# A helical minibinder on the strands of a DUF4279 domain-containing protein

The surface this binder covers on its target, a DUF4279 domain-containing protein, consists mostly of beta strands. They present a methionine, a phenylalanine and several small side chains, bordered by loops and charged residues, many of them arginines. The 86-residue minibinder meets this surface mainly with helices 2 and 4. All structures and binding effects described here are predicted by computation, not measured in a laboratory.

Target sequence: MSDVYELTIAVDLRDEISDAELAELSWHLGIGPRPDRLTIVTAFPVVVLDDSDMPVIEDDPRPLLAGRGAAWRVGGVLCSALASRADLPRKGWSLMSRQEMHPDDFDEVGELLRWLAARAHATHVREDGAVGVGFLRFHEAEIPEALRVESGQVRWPA

Starting binder: SKLIELLEEIIEAANKRGDEVVQAFAQVALQRAKENAKRKDKEAKKDEKEDIKDVIERLKYLSKSYPESKELFDEAIEALEKEIAQ

Co-folded model of the target and the binder:
């Protein structure tokens, strides 16, 4: 049985995101094309076999939050949305995403979560300094665990 | 709880209509409601109330941004507002 998780991201981002960063974020969410240069998550190492069955490392950039439609294991549907808060208090953007992920994606998703936490509106910062960015649930668990970034590191569940 | 039951009804209605946006975001609210219900029983308090307020604010934004689904979002918002008013 594969280890599959429901990833829920819910974060309000400050108005300090450049057009280039917004384009890259939009690509991850599946709502925009891949930009020429990646600055948020810059490496997507994968191990592949060459013609001699020798392992080599290649770079395979992929959008991390672009899943849509019926979920495979976690129930319900997958979706991402990014909306402007230009006419609301706490200007910037609201990001919501519901995705299905495998632990093989933790490194790259972790880079994205750290980037989001660094740009999260102050309301996401808890008293201990950790930044709440969403929830993570193993597909067989009933109770999600809070997903937080603390001291530049994502606290993944055991 | 009445909140969890309402959110499950909203998810079912969204699924029946093929409204993937409403369904996915109602599932986000459901996960928060389940987490908060458990923490309410064990810990209390201030953190839970702030988390619920965050979900309400996000749902209010989505209700405005997805007018074809406004009724479903507004029902969830009302239920959550009642929960924190207690």
């Amino acid at each position: 049985m594969s280890d599959v998780y429901e990833l829920t991201i819910a974060v309000d981002l400050r108005d300090e995101i450049s057009d280039a960063e917004l384009a890259e974020l939009s690509w991850h969410l599946g709502i925009g094309p891949r930009p020429d240069r990646l600055t948020i998550v810059t490496a997507f190492p994968v191990v592949v076999l060459d013609d001699s069955d020798m392992p080599v490392i290649e770079d395979d950039p992929r959008p991390l939050l672009a899943g849509r439609g019926a979920a495979w294991r976690v129930g319900g549907v997958l979706c991402s949305a990014l909306a402007s808060r230009a006419d609301l208090p706490r200007k910037g953007w609201s990001l919501m995403s519901r995705q299905e992920m495998h632990p093989d994606d933790f490194d790259e998703v972790g880079e994205l979560l750290r980037w989001l936490a660094a740009r999260a509106h102050a309301t996401h910062v808890r008293e201990d300094g950790a930044v709440g960015v969403g929830f993570l649930r193993f597909h067989e668990a009933e109770i999600p665990e809070a997903l937080r970034v603390e001291s530049g590191q994502v606290r993944w569940p055991a | 709880s009445k909140l969890i039951e309402l959110l499950e009804e909203i998810i079912e209605a969204a699924n029946k209509r093929g409204d993937e946006v409403v369904q996915a975001f109602a599932q986000v609210a459901l996960q928060r409601a389940k987490e908060n219900a458990k923490r309410k029983d064990k810990e209390a308090k201030k953190d839970e109330k702030e988390d619920i307020k965050d979900v309400i604010e996000r749902l209010k934004y989505l209700s405005k941004s997805y007018p074809e689904s406004k009724e479903l979002f507004d029902e969830a918002i009302e239920a959550l507002e009642k929960e924190i008013a207690q």

Each variant is built on, and compared with, the best design so far, called the working design. Substitutions are always in the binder.

## Helix 4 and the following loop

Assuming the binder acquires isoleucine in place of Asp54 and glutamine in place of Tyr66, the complex is predicted to be less stable. Beforehand, Asp54 in helix 4 sits near the target's like-charged Asp12, and Tyr66 in the loop grazes the target's Ala81. Removing a repulsion might seem helpful, but the variant cannot be placed reliably on the target, so its contacts offer no explanation. Neither substitution is kept.

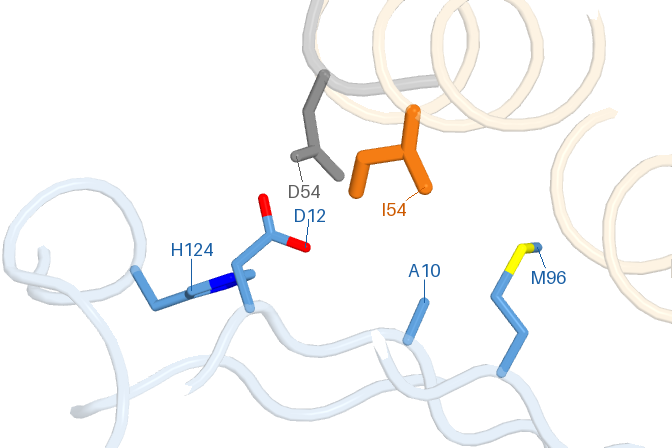
Isoleucine in place of Asp54, with the variant overlaid on the earlier pose, shows the old side chain in gray, the new in orange and target residues Ala10, Asp12, Met96 and His124 in blue. Throughout, dashed lines are the polar contacts of just the one model drawn; the description keeps to bonds found in a majority of the models.

Predicted affinity after asparagine in place of Tyr61: greatly improved. The tyrosine, in helix 4, lies against the target's Ala83 and Leu88. Asparagine keeps the Leu88 contact and hydrogen-bonds to the backbone of the target's Ser84. A small amide probably suits this spot, where backbone is within reach, better than a bulky ring. This variant becomes the working design.

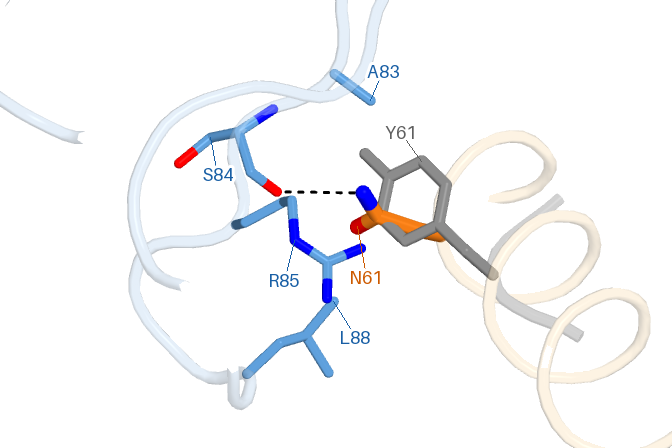
Asparagine in place of Tyr61, beside target residues Ala83, Ser84, Arg85 and Leu88.

## Where the helices cross the strands

Threonine in place of Ala24 seems to enhance predicted affinity. In helix 2, the alanine touches the target's loop residue Val77, whereas threonine reaches Cys79 and Met96 on the strands. The binder's Gln31 also gains a hydrogen bond to the target's Glu6, although its Val28 loses touch with Met96. The slightly larger, branched side chain may fill the space over the strands better. Thr24 is carried forward.

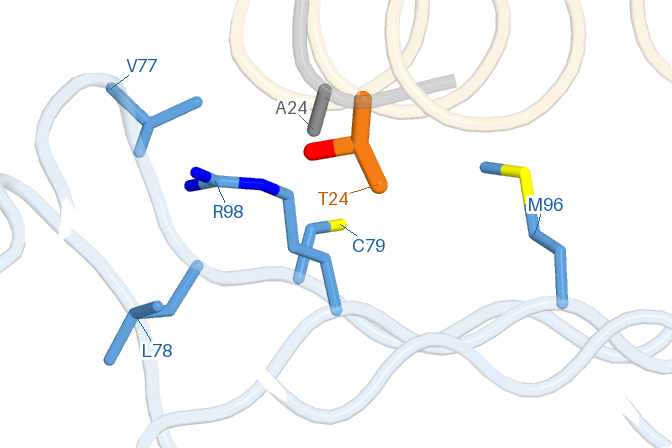
Threonine in place of Ala24, with target residues Val77, Cys79, Met96 and Arg98.

With tyrosine in place of Val28, the complex is expected to be much less stable. Valine, in helix 2, rests on the target's Thr8, and tyrosine extends this to Ala10, Met96 and Phe135. Meanwhile, in helix 4, Asp54 loses its salt bridge to the target's Arg90 and Glu57 leaves the target's Leu88. The ring may be too large to let both helices settle, despite its wider reach. Val28 stays.

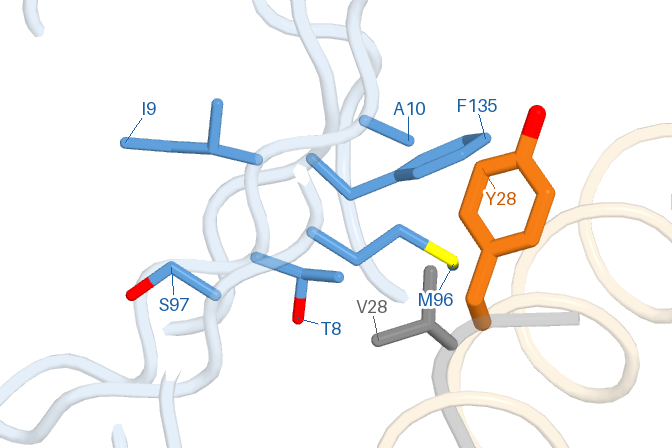
Tyrosine in place of Val28, among target residues Thr8, Ala10, Met96 and Phe135.

Computed affinity after phenylalanine in place of Asn61: sharply reduced. The hydrogen bond to the target's Ser84 and the contact with Leu88 disappear, the ring lies along Ala81, Leu82 and Ala83, and the binder shifts. Both tyrosine and phenylalanine have now fared far worse than asparagine, suggesting that an aromatic ring fits poorly here. Asn61 is retained.

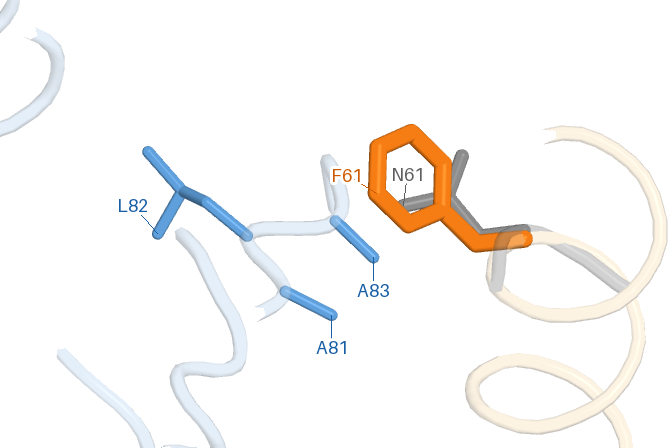
Phenylalanine in place of Asn61, with the previous binder overlaid on the new pose, near target residues Ala81, Leu82 and Ala83.

Tyrosine in place of Gln31, together with methionine in place of Glu57, seems to diminish modelled affinity severely. Tyr31 keeps the glutamine's contacts with the target's Phe135 and Pro144 but loses its hydrogen bonds to Glu6 and Thr8. Met57 still touches the target's Leu88, but can only lie against Arg85, with which glutamate forms a salt bridge. The binder shifts, taking its Thr24 off Cys79 and Met96. Lost polar pairing is a plausible cause, though neither substitution can be singled out. Both are dropped.

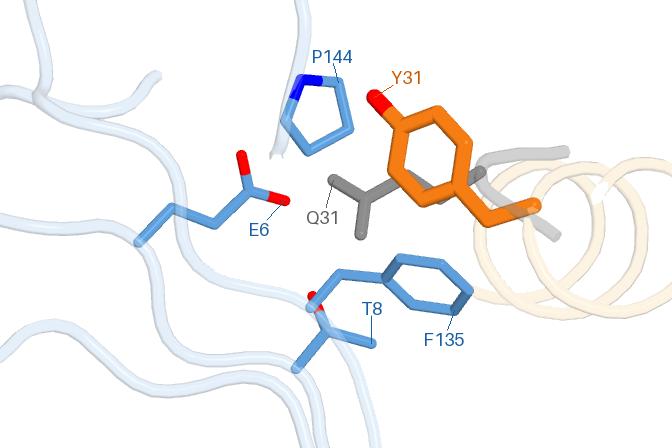
Tyrosine in place of Gln31, with target residues Glu6, Thr8, Phe135 and Pro144.

## Helix 2 at the target's Met96 and Val77

If the binder takes isoleucine in place of Ala29 and glutamate in place of Lys40, the complex is predicted to be more stable. Neither original residue contacts the target consistently. Ile29 in helix 2 now meets the target's Met96, while Glu40, in a loop, only brushes its Glu127. The binder shifts, bringing Phe25 onto the target's Cys79 and Ser80 and moving Thr24 from Met96 to Arg98. Nonpolar packing on the methionine is an attractive explanation, but the two substitutions arrive together and share the credit. Both enter the working design.

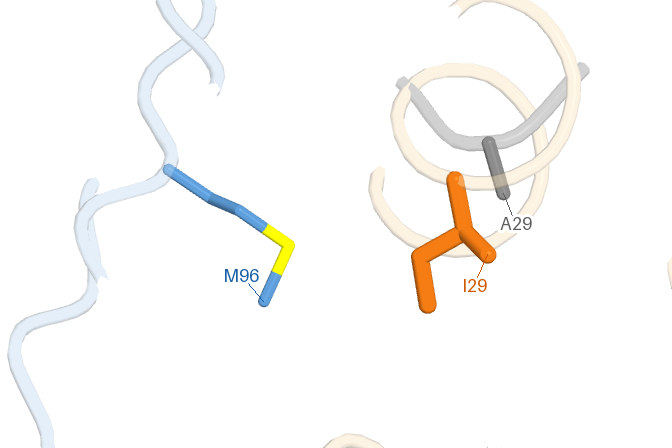
Isoleucine in place of Ala29, next to the target's Met96.

Expected affinity after leucine in place of Ile29: about unchanged. Leucine meets the target's Met96 as isoleucine does, so the position of the branch appears to matter little against this flexible side chain. Ile29 remains.

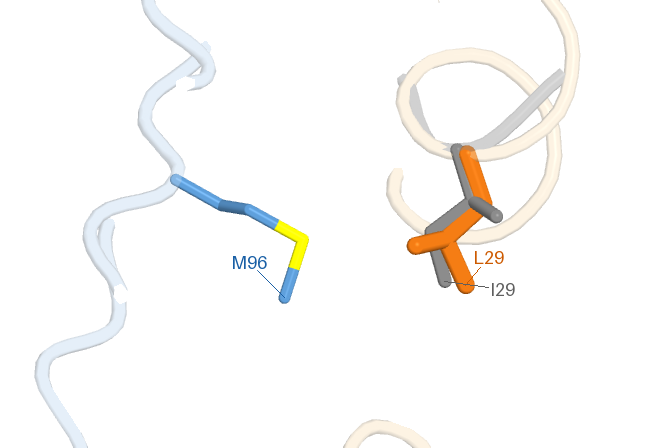
Leucine in place of Ile29, next to the target's Met96.

Proline in place of Val21 seems to lower predicted affinity steeply. Both residues only skim the target's Val77, but the binder moves: Thr24 leaves the target's Cys79, Phe25 leaves Ser80 and Ala81, and both settle on Val77. Proline has no backbone amide hydrogen and restricts the chain, so it may distort this end of helix 2. It is not kept.

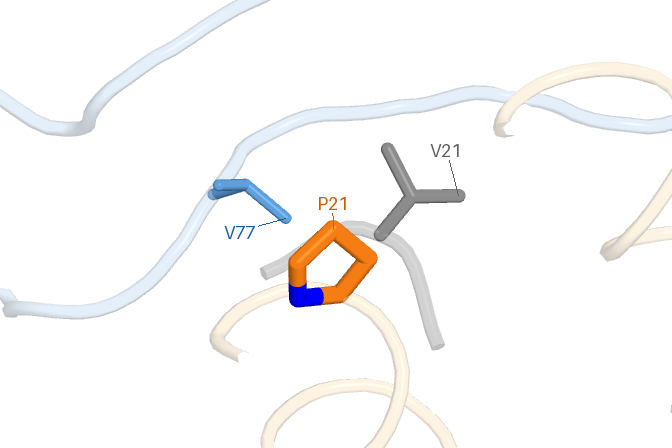
Proline in place of Val21, near the target's Val77.

## The edges of the interface

Given leucine in place of Glu57, the modelled complex is about as stable as before. In the current working design, this helix 4 glutamate has no salt bridge and simply rests on the target's Leu88, as leucine also does. The binder's Arg58 loses its salt bridge to the target's Asp12 but also escapes the like charge of Arg85, changes that may offset each other. Glu57 stays.

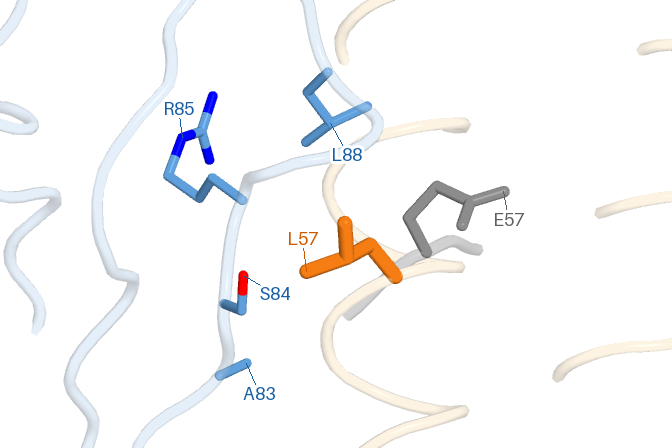
Leucine in place of Glu57, with target residues Ala83, Ser84, Arg85 and Leu88.

Predicted affinity after leucine in place of Glu35 and phenylalanine in place of Leu62: reduced. Glu35 in helix 2 forms salt bridges with the target's Arg126 and Arg148. Leucine gives these up, keeping the Phe135 contact and adding Ala146. In helix 4, position 62 spreads from the target's Met96 onto Ala81, Ala83 and Ser94, and the binder shifts. Lost charge pairing, added bulk or both could be responsible. Neither substitution is adopted.

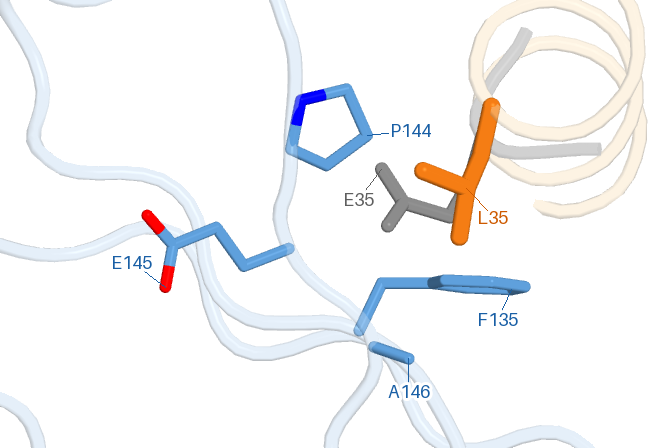
Leucine in place of Glu35, with the previous binder overlaid on the new pose, near target residues Phe135, Pro144 and Ala146.

Aspartate in place of Glu20, along with histidine in place of Glu40, seems to leave computed affinity intact. Asp20 in helix 2 keeps the contact with the target's Val77, while His40 loses the glutamate's faint touch on Glu127. The binder's Gln31 also loses a hydrogen bond to the target's Arg98, at no evident overall cost. The working design is unchanged.

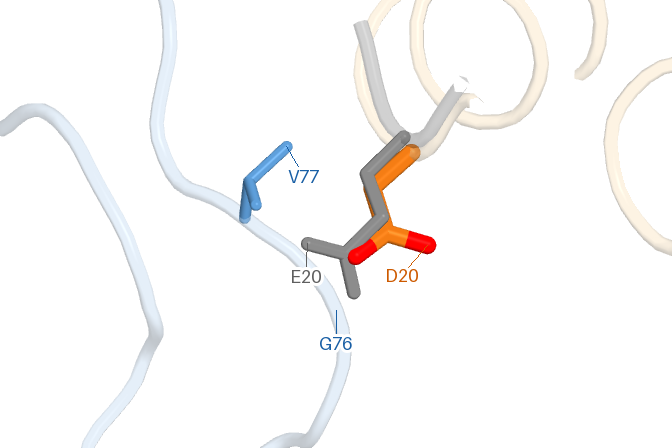
Aspartate in place of Glu20 in the double variant, beside target residues Gly76 and Val77.

Assuming the binder acquires only aspartate in place of Glu20, the complex is predicted to be about as stable as before. The shorter acid still reaches the target's Val77. Taken with the preceding variant, this suggests that histidine and glutamate serve about equally at position 40. Glu20 is retained.

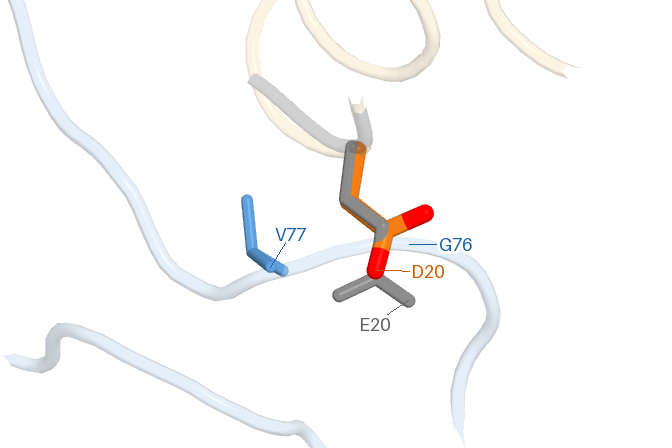
Aspartate alone in place of Glu20, beside target residues Gly76 and Val77.

Modelled affinity after glutamine in place of Glu20: essentially unchanged. The neutral amide lies against the target's Val77 just as the acid does, so charge appears unimportant for this contact. Glu20 again stays.

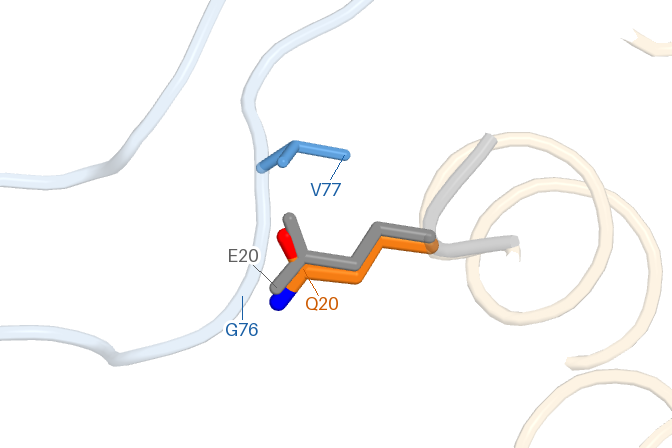
Glutamine in place of Glu20, beside target residues Gly76 and Val77.

Alanine in place of Arg32 seems to preserve predicted affinity. The arginine, in helix 2, pairs with the target's Asp12 but also sits near its positive Arg90. Alanine makes only slight contact with Ala10 and Phe135, and the binder's Gln31 again loses its bond to Arg98. Removing an attraction and a repulsion together may roughly balance out. The working design keeps Arg32.

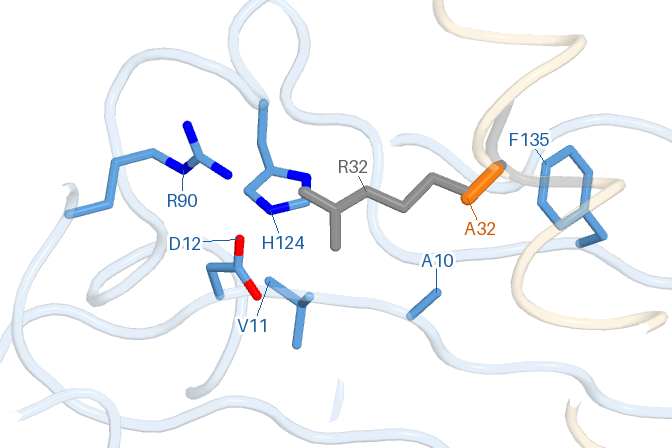
Alanine in place of Arg32, among target residues Ala10, Asp12, Arg90 and Phe135.

With arginine in place of Tyr66, the complex is expected to be far less stable. In the working design, this loop tyrosine hydrogen-bonds to the backbone of the target's Ser80. Arginine finds no lasting partner, and the binder adopts a different pose. The tyrosine may help fix the binder's orientation, which would also fit the earlier double variant containing Gln66. Tyr66 is kept.

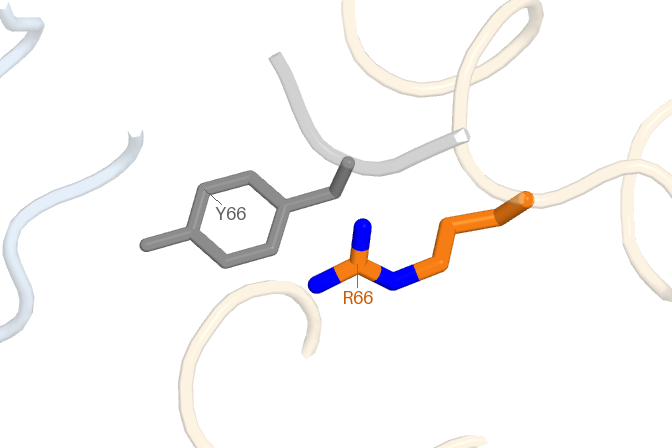
Arginine in place of Tyr66, with the previous binder overlaid on the new pose and no target residue close enough to draw.

Computed affinity after asparagine in place of Glu57 and leucine in place of Arg58: little changed. Asn57 keeps the contact with the target's Leu88 and adds a hydrogen bond to the Ser84 backbone. Leu58 rests on the target's Met96, giving up the arginine's salt bridge to Asp12 and hydrogen bond to Ser94, but also its unfavorable closeness to Arg85 and Arg90. These gains and losses in helix 4 may cancel. Neither substitution is carried forward.

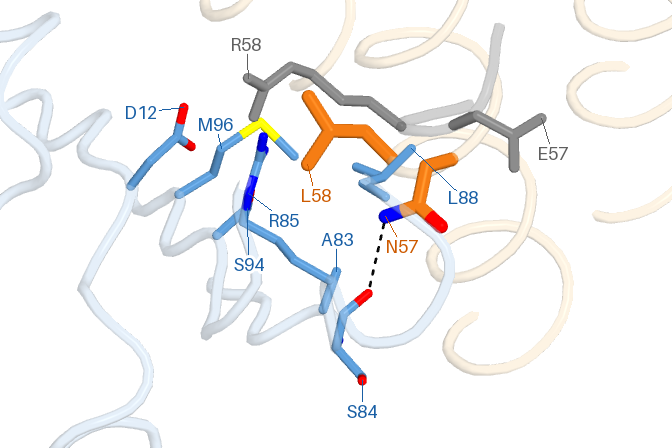
Leucine in place of Arg58 and asparagine in place of Glu57, with target residues Asp12, Ser84, Arg85, Leu88, Ser94 and Met96.

## The interface as a whole

The best design differs from the start by Thr24, Ile29, Glu40 and Asn61. It is predicted to bind far better than the starting binder, and its interface is modelled with confidence.

Final binder: SKLIELLEEIIEAANKRGDEVVQTFAQVILQRAKENAKREDKEAKKDEKEDIKDVIERLKNLSKSYPESKELFDEAIEALEKEIAQ

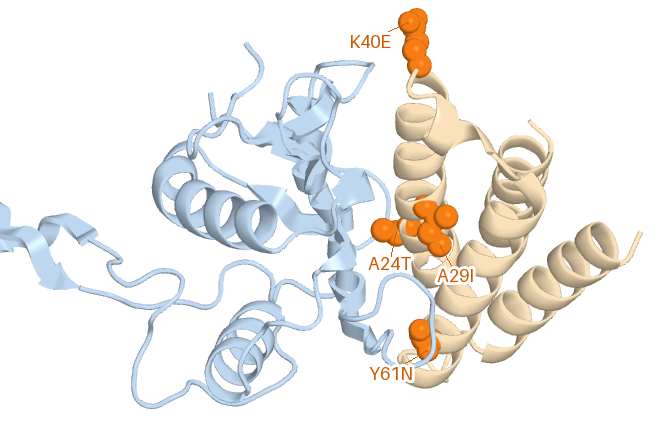
The whole final complex, with the target in pale blue, the binder in pale orange and the side chains that differ from the start as orange spheres.

The predictions favor a closely fitted, mostly nonpolar center. The binder's Phe25, Val28, Ile29 and Leu62 gather on the target's Met96, with isoleucine or leucine serving equally at position 29. The small, branched Thr24 lies alongside, against the target's Cys79 and Arg98. At position 61, asparagine is strongly preferred to an aromatic ring. In the final model it rests on the target's Ala83 without the earlier Ser84 hydrogen bond, so its small size may matter as much as its polarity.

Around that center, the models favor keeping Tyr66 for its bond to the target's Ser80 backbone. They also support keeping acids opposite the target's arginines (Glu35 at Arg126 and Arg148, Asp54 at Arg85 and Arg90) and the polar Gln31, although those three were only changed alongside other residues. Positions 20, 32, 40, 57 and 58 appear more forgiving. The changes to avoid, according to the predictions, are aromatic rings at 61, tyrosine at 28, proline at 21 and arginine at 66.